# Side-chain substitutions in a minibinder for the Diaporthe tail tube protein

A phenylalanine set in a loop beside alanine-rich helices marks this site on the tail tube protein from Diaporthe. The starting binder, a 63-residue miniprotein, met the site mainly through its first and third helices. All structures and binding effects described here came from computational prediction, not laboratory testing.

Target sequence: MVKPSNLYAAMASTIQTFFADYDRAPDDGPSVLSNTLTPGCRRYLRPYTFTDALGFPRDFFFNNTAYEAGIASELSVTQTANWTVLFTSIDVQNLKASAFSEYRVSLCGTGEYLVEVSWFWDFTEDGKKIWNIIEVLEPITTLNYSAQAVEIAASGQTC

Starting binder: DEKEERVREYLLKILKDFFDAGIITEEDYEELKERVINNSGRKLYGLWWYLQGVAAKKAEENQ

The two are predicted to dock like this:
């Protein structure tokens, strides 16, 4: 049995690694984004105003390989990207955590976009892996930069 | 709109590549192709991530 103080530390370390993996993905490949995830982890994007606008079924989720493929495509047109975590809240008793973060991204040939993103995670009993993610993105900026990203990809422009 | 048509052609190429590689079935290919042809604006642009996700899931299922 993992004691609460050890479990809190494990969950906190897992979250820290989760965000650090985004920093590593451009160099090490998008598969590092699954290092803190169980093989069956489900990633849900929200809000529904965002996913509806993109034509996703509301029950759609990204499994690990689907998310890695999408990230690989986006990274091909990304000049810079940076996550800043403003605060995290860990609920050890229920094996859940949340965070509020800022994602700053510049695409090839563009200025910087700032997207506010809230995260909700469910953890395995040892706190070392995440099995469910709800990612809540500010929808207006995300829709705008996502449209520009695919336009850049379609044009063949590179950084 | 020239930008939108460039995106449409790009997405059709990606989708064709998935089908030619055997990653998706003919049924999936025709369904997704219809969505690329018939959507516009944000619903068209959103297919970039959506197609990647669908293809990856299908590739895992078809192993």
């Amino acid at each position: 049995m993992v004691k609460p103080s050890n479990l809190y530390a494990a969950m906190a370390s897992t979250i820290q690694t989760f965000f650090a993996d985004y920093d590593r993905a451009p160099d090490d490949g998008p598969s590092v984004l699954s290092n803190t995830l169980t093989p069956g982890c489900r990633r849900y994007l929200r809000p529904y105003t965002f996913t509806d606008a993109l034509g996703f079924p509301r029950d759609f989720f990204f499994n690990n390989t689907a998310y890695e493929a999408g990230i690989a495509s986006e990274l091909s047109v990304t000049q810079t990207a940076n996550w800043t975590v403003l605060f995290t809240s860990i609920d050890v008793q229920n094996l859940k955590a949340s965070a509020f973060s800022e994602y700053r991204v510049s695409l090839c040939g563009t200025g910087e976009y700032l997207v506010e993103v809230s995260w909700f995670w469910d953890f395995t009993e040892d706190g070392k892996k995440i099995w469910n993610i709800i990612e809540v993105l500010e929808p207006i900026t995300t829709l705008n930069y996502s449209a520009q990203a695919v336009e850049i990809a379609a044009s063949g422009q590179t950084c | 709109d020239e930008k939108e048509e460039r995106v449409r052609e790009y997405l059709l190429k990606i989708l064709k590549d998935f089908f030619d590689a055997g990653i998706i079935t003919e049924e999936d290919y025709e369904e997704l192709k219809e969505r690329v042809i018939n959507n516009s604006g944000r619903k068209l642009y959103g297919l970039w991530w959506y197609l990647q996700g669908v293809a990856a899931k299908k590739a895992e299922e078809n192993q």

Each design was built from the working design, the best so far, and compared with it.

## Design 1

Glutamine went in place of Trp48 and lysine in place of Trp49, in helix 3. Trp48 had rested against target Ser73, Ala149, Val150 and Ala153, and Trp49 against target Gly70.

Predicted affinity decreased. Gln48 kept only Ser73 and Val150, while Lys49 formed a salt bridge with target Glu74. The charge pair probably could not repay the loss of broad aromatic surfaces.

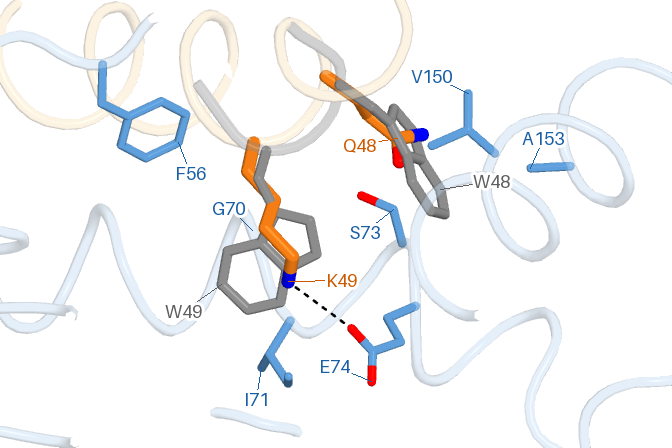
Glutamine in place of Trp48 and lysine in place of Trp49 near target Gly70, Ser73, Glu74 and Val150, with old side chains gray, new ones orange and target residues blue. Only one of the repeated predictions is pictured each time, with dashes for its possible hydrogen bonds; the text counts only contacts that most of the models share.

## Design 2

This design had leucine in place of Lys3, serine in place of Arg35 and arginine in place of Lys57. Lys3 had grazed target Glu151, and Arg35 had hydrogen-bonded to the backbone of target Gly55. Lys57 had bonded to the backbone of target Phe61 and touched Asn63.

In the model, these substitutions hurt binding badly. Leu3 met Glu151 and Arg57 met Phe61, but Ser35 made no lasting contact. Losing the backbone hydrogen bonds may have mattered.

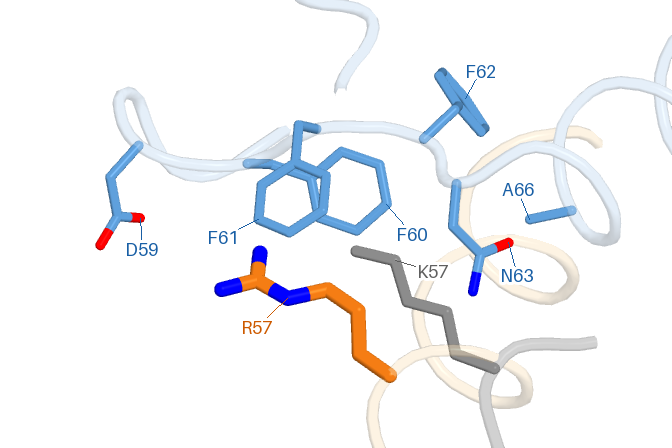
Arginine in place of Lys57, near target Phe60, Phe61 and Asn63.

## Design 3

Threonine went in place of Trp48, methionine in place of Gln52 and lysine in place of Glu60. Besides the tryptophan's packing, the old residues had supplied hydrogen bonds, from Gln52 to target Ser73 and from Glu60 to target Asn63 and Thr65.

The variant was predicted to be far less able to bind. The model could not place it reliably, so no contacts explained the result.

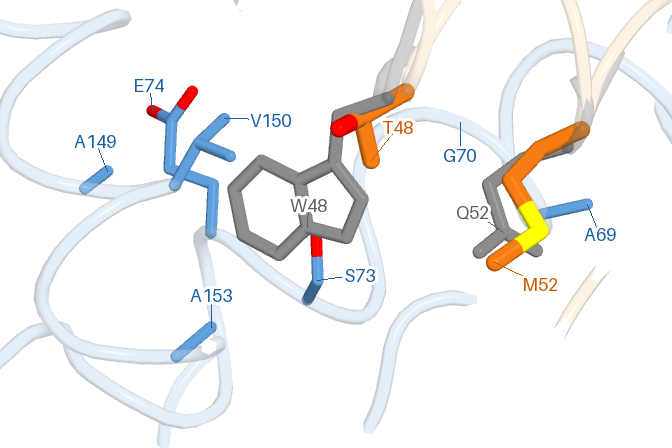
Threonine in place of Trp48 and methionine in place of Gln52, near target Ser73, Val150 and Ala153.

## Design 4

Valine went in place of Trp48, which spanned target Ser73 and the patch around Val150, and leucine in place of Gly53, which skimmed target Ala66.

Introducing the pair lowered predicted binding. Val48 reached only Val150. Leu53 met target Phe60 and Phe62, but binder Gln52 and Lys57 lost their hydrogen bonds. Either the smaller residue at 48 or crowding at 53 could have been responsible.

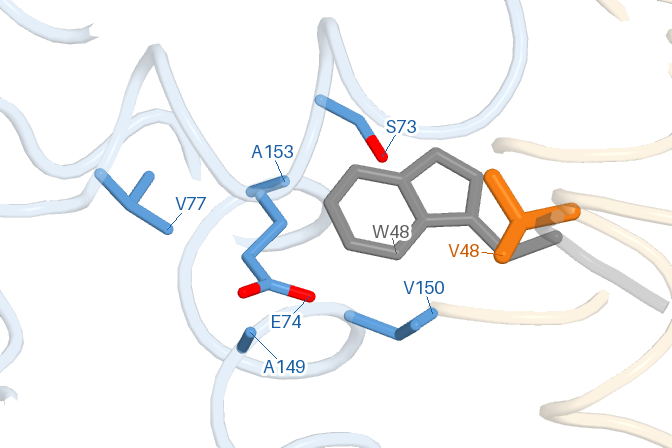
Valine in place of Trp48, near target Ser73, Ala149, Val150 and Ala153.

## Design 5

Glutamine went in place of Ala56, which lay against target Thr65 and Ala66, and tyrosine in place of Lys57, the partner of target Phe61 and Asn63.

Against the working design, the pair likely lost on predicted binding. Gln56 kept the alanine's partners, while Tyr57 touched target Phe60, Phe61 and Asn63 and hydrogen-bonded to the loop backbone. These richer contacts did not explain the decline.

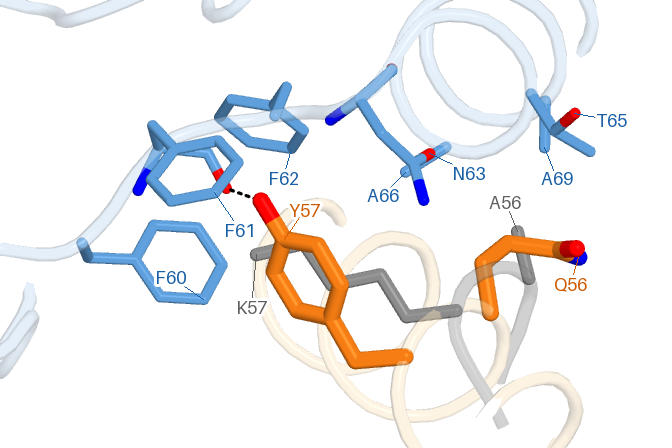
Glutamine in place of Ala56 and tyrosine in place of Lys57, near target Phe61, Asn63, Thr65 and Ala66.

## Design 6

The sole substitution was arginine in place of Lys57, which bonded to the backbone of target Phe61 and touched Asn63.

Set against the working design, this was a roughly equivalent binder in the model and was not kept. Arg57 preserved the charge and hydrogen bond while leaning on target Phe60. Design 2's decline therefore probably involved its other substitutions.

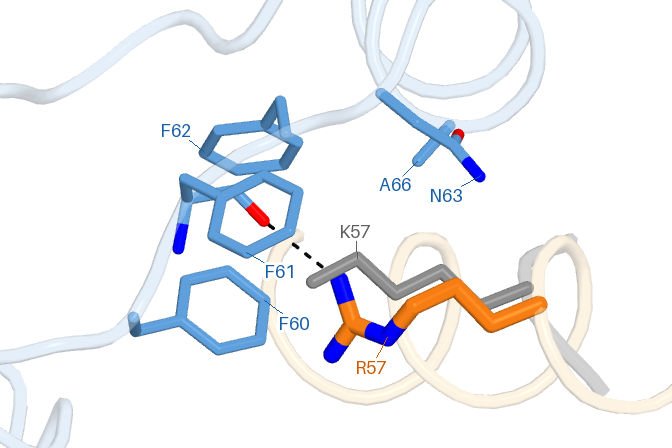
Arginine in place of Lys57, near target Phe60, Phe61 and Asn63.

## Design 7

Tyrosine went in place of Arg6, methionine in place of Tyr50 and serine in place of Glu60. Arg6, in helix 1, had touched target Ala154 and Ser155. Tyr50 had covered target Phe56, Pro57 and Phe60, and Glu60 had bonded to target Asn63 and Thr65.

Computed affinity decreased. Tyr6 and Ser60 hardly reached the target, Met50 retained only Phe56, and binder Lys57 lost its hydrogen bond. Contact thinned everywhere, so no single cause stood out.

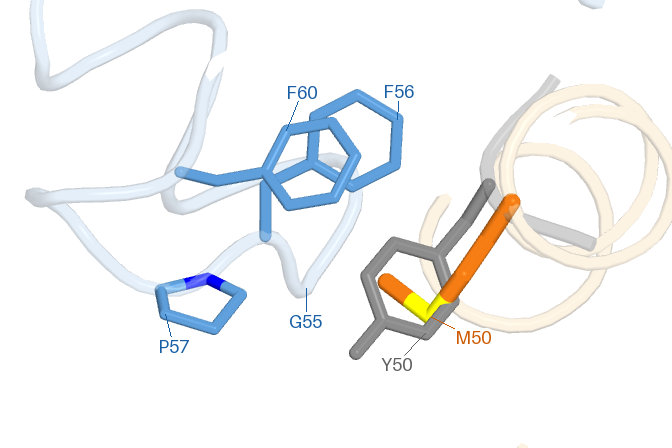
Methionine in place of Tyr50, near target Phe56, Pro57 and Phe60.

## Design 8

Isoleucine went in place of both Tyr50, which covered target Phe56, Pro57 and Phe60, and Lys57, which engaged target Phe61 and Asn63.

The pair helped modelled binding, and this became the working design. Ile50 sat against Phe56 and Ile57 against target Ala66, while binder Trp48 gained contact with target Glu74. Compact hydrophobic side chains may have let helix 3 settle better, though neither substitution was tested alone.

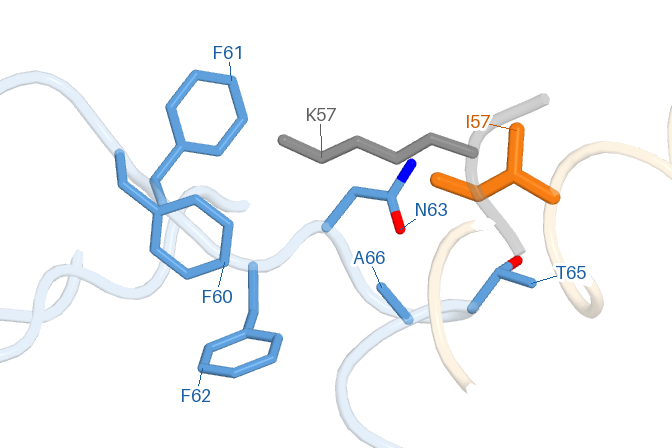
Isoleucine in place of Lys57, near target Phe61, Asn63 and Ala66.

## Design 9

Lysine went in place of Arg42, methionine in place of Gln52 and lysine in place of Ala56. Arg42 had touched target Ala53 and Leu143 and bonded to Asn144. Gln52 had touched target Ala69 and bonded to Ser73, while Ala56 brushed target Thr65 and Ala69.

The variant was expected to be much less able to bind. Lys42 met target Leu143 and Ala147, Met52 met Ala69, and Lys56 met Thr65 and Ala69. The old hydrogen bonds vanished, along with those from binder Lys43 and Tyr45, a plausible combined cost.

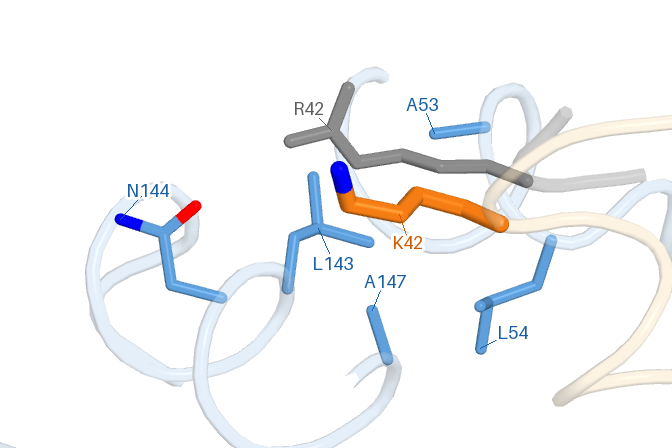
Lysine in place of Arg42, near target Ala53, Leu143, Asn144 and Ala147.

## Design 10

Phenylalanine went in place of both Tyr10 and Arg42, and glutamate in place of Ala21. Tyr10 had lain on target Ala153 and Ala154, Arg42 had engaged target Ala53, Leu143 and Asn144, and Ala21 had no regular partner.

Introducing these raised predicted binding, and all three were carried forward. Phe10 kept both alanines, Phe42 covered target Ala53, Leu143 and Ala147, and Glu21 stayed out of contact. Nonpolar rings plausibly suited these nonpolar patches, but the credit could not be divided.

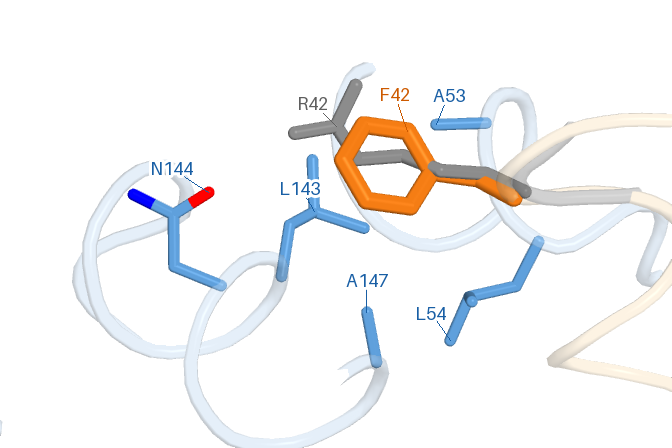
Phenylalanine in place of Arg42, near target Ala53, Leu143 and Ala147.

## Design 11

Histidine went in place of Arg6, which touched target Ala154 and Ser155, and leucine in place of Phe10, which covered target Ala153 and Ala154.

Against the working design, the pair likely lost by a wide margin in predicted binding. His6 hydrogen-bonded to the Ala154 backbone, but Leu10 touched only Ala154, and binder Trp48 slipped off target Ser73 and Ala149. The neighboring tryptophan's fit may have been disturbed.

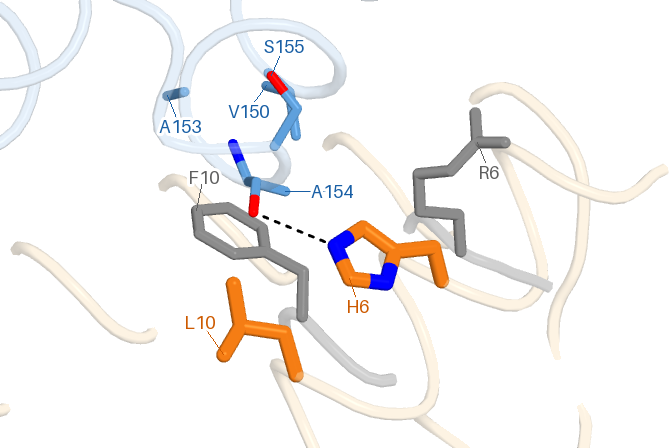
Histidine in place of Arg6 and leucine in place of Phe10, near target Ala153, Ala154 and Ser155.

## Design 12

Leucine in place of Phe10, the ring over target Ala153 and Ala154, was now tested alone.

Set against the working design, this was a far weaker binder in the model, so this substitution could have accounted for Design 11. Leu10 still touched both alanines, leaving the contacts uninformative. A flat ring may cover them more fully or support the binder's own fold better.

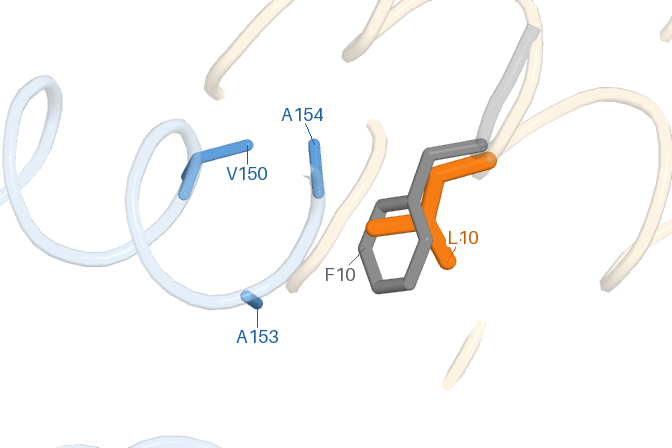
Leucine in place of Phe10, near target Val150, Ala153 and Ala154.

## Design 13

Methionine went in place of Arg6, which lay along target Ala154 and Ser155.

Predicted affinity was maintained, and the working design stayed. Met6 kept both partners and added target Glu151, suggesting that a long, flexible chain served here without a positive charge.

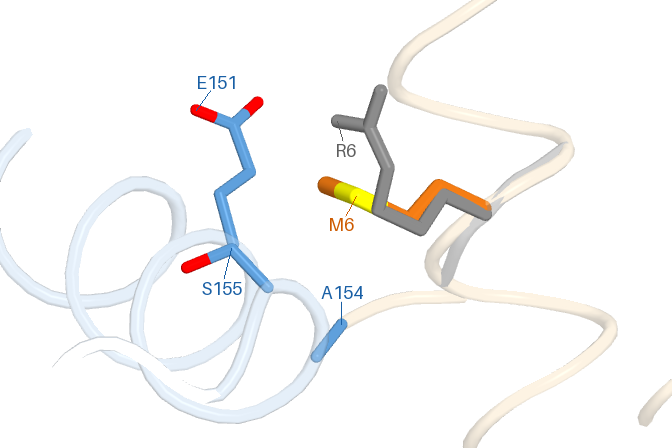
Methionine in place of Arg6, near target Glu151, Ala154 and Ser155.

## Design 14

Proline went in place of Phe42, which covered target Ala53, Leu143 and Ala147 from early in helix 3.

This neither helped nor hurt modelled binding appreciably and was not adopted. Pro42 kept only Ala53, but binder Trp49 gained target Phe62 and Tyr67. Proline is often tolerated near a helix's start, and the ring at 42 was apparently dispensable.

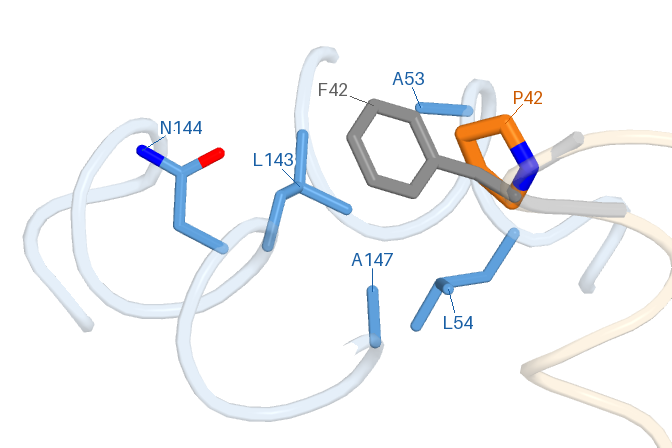
Proline in place of Phe42, near target Ala53, Leu143 and Ala147.

## Design 15

Arginine went in place of Tyr45, in helix 3. The tyrosine had touched target Ala147, Val150 and Glu151, hydrogen-bonding to the last.

The variant was predicted to be better able to bind and became the working design. Arg45 ran along target Leu54, Ser146, Ala147 and Val150, formed a salt bridge with Glu74 and bonded to the Ser146 backbone. Its long stem probably preserved nonpolar packing while its charged tip found polar partners.

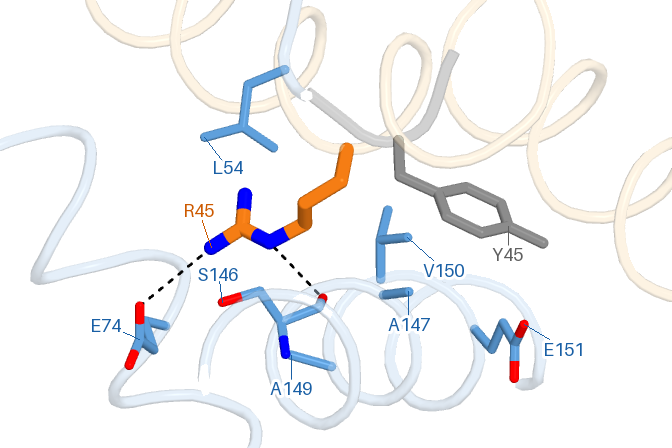
Arginine in place of Tyr45, near target Leu54, Glu74, Ser146 and Val150.

## Design 16

Leucine went in place of Arg6, which touched target Ala154, and isoleucine in place of Phe42, which covered target Ala53, Leu143 and Ala147.

Introducing both sharply lowered computed binding. Leu6 scarcely reached Ala154, and Ile42 lay on target Ala53 and Leu54. Binder Arg45 abandoned Leu54, Glu74 and the Ser146 backbone for a salt bridge with target Glu151. Since proline had been tolerated at 42 earlier, this rearrangement seemed a likelier cause than losing the ring.

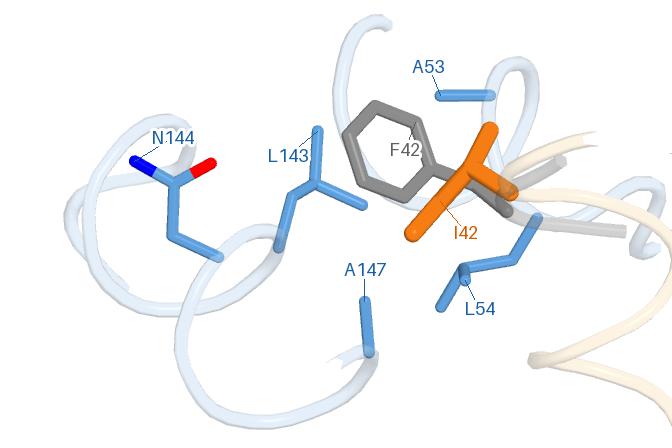
Isoleucine in place of Phe42, near target Ala53, Leu54 and Leu143.

## What the predictions favored

Design 15 was the best overall, with a confidently modelled interface and far better predicted binding than the start. It carried Phe10, Glu21, Phe42, Arg45, Ile50 and Ile57.

Final binder: DEKEERVREFLLKILKDFFDEGIITEEDYEELKERVINNSGFKLRGLWWILQGVAAIKAEENQ

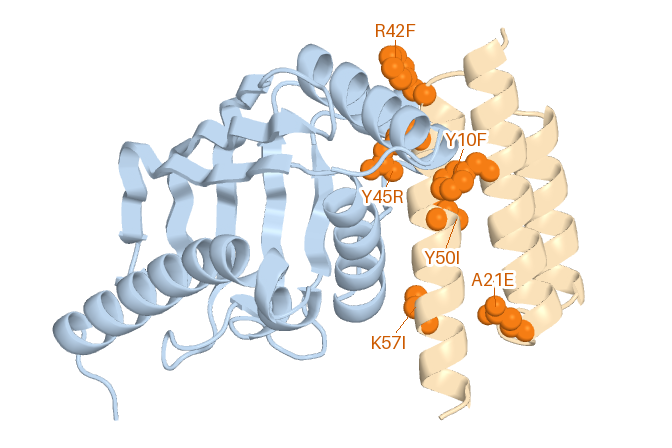
The final complex, with the target pale blue, the binder pale orange and side chains that differ from the start as orange spheres.

The predictions favored broad aromatic side chains over the target's small residues: binder Phe10 on Val150, Ala153 and Ala154, and binder Trp48 across Ser73, Ala149, Val150 and Ala153. Binder Trp49 covered target Phe56, Phe62, Gly70 and Ile71. Arginine suited position 45, reaching target Glu74 and the Ser146 backbone. These two single-substitution results, at 10 and 45, gave the firmest guidance.

Isoleucines at binder positions 50 and 57 were favored as a pair, ending against target Phe56 and Phe60, and Thr65, respectively. Position 6 accepted arginine or methionine, and position 42 phenylalanine or proline.

The predictions argued against leucine at 10. More tentatively, because other substitutions always came along, they disfavored shrinking Trp48, replacing the polar Gln52 or Glu60, enlarging Ala56, and changes that drew Arg45 away from target Glu74.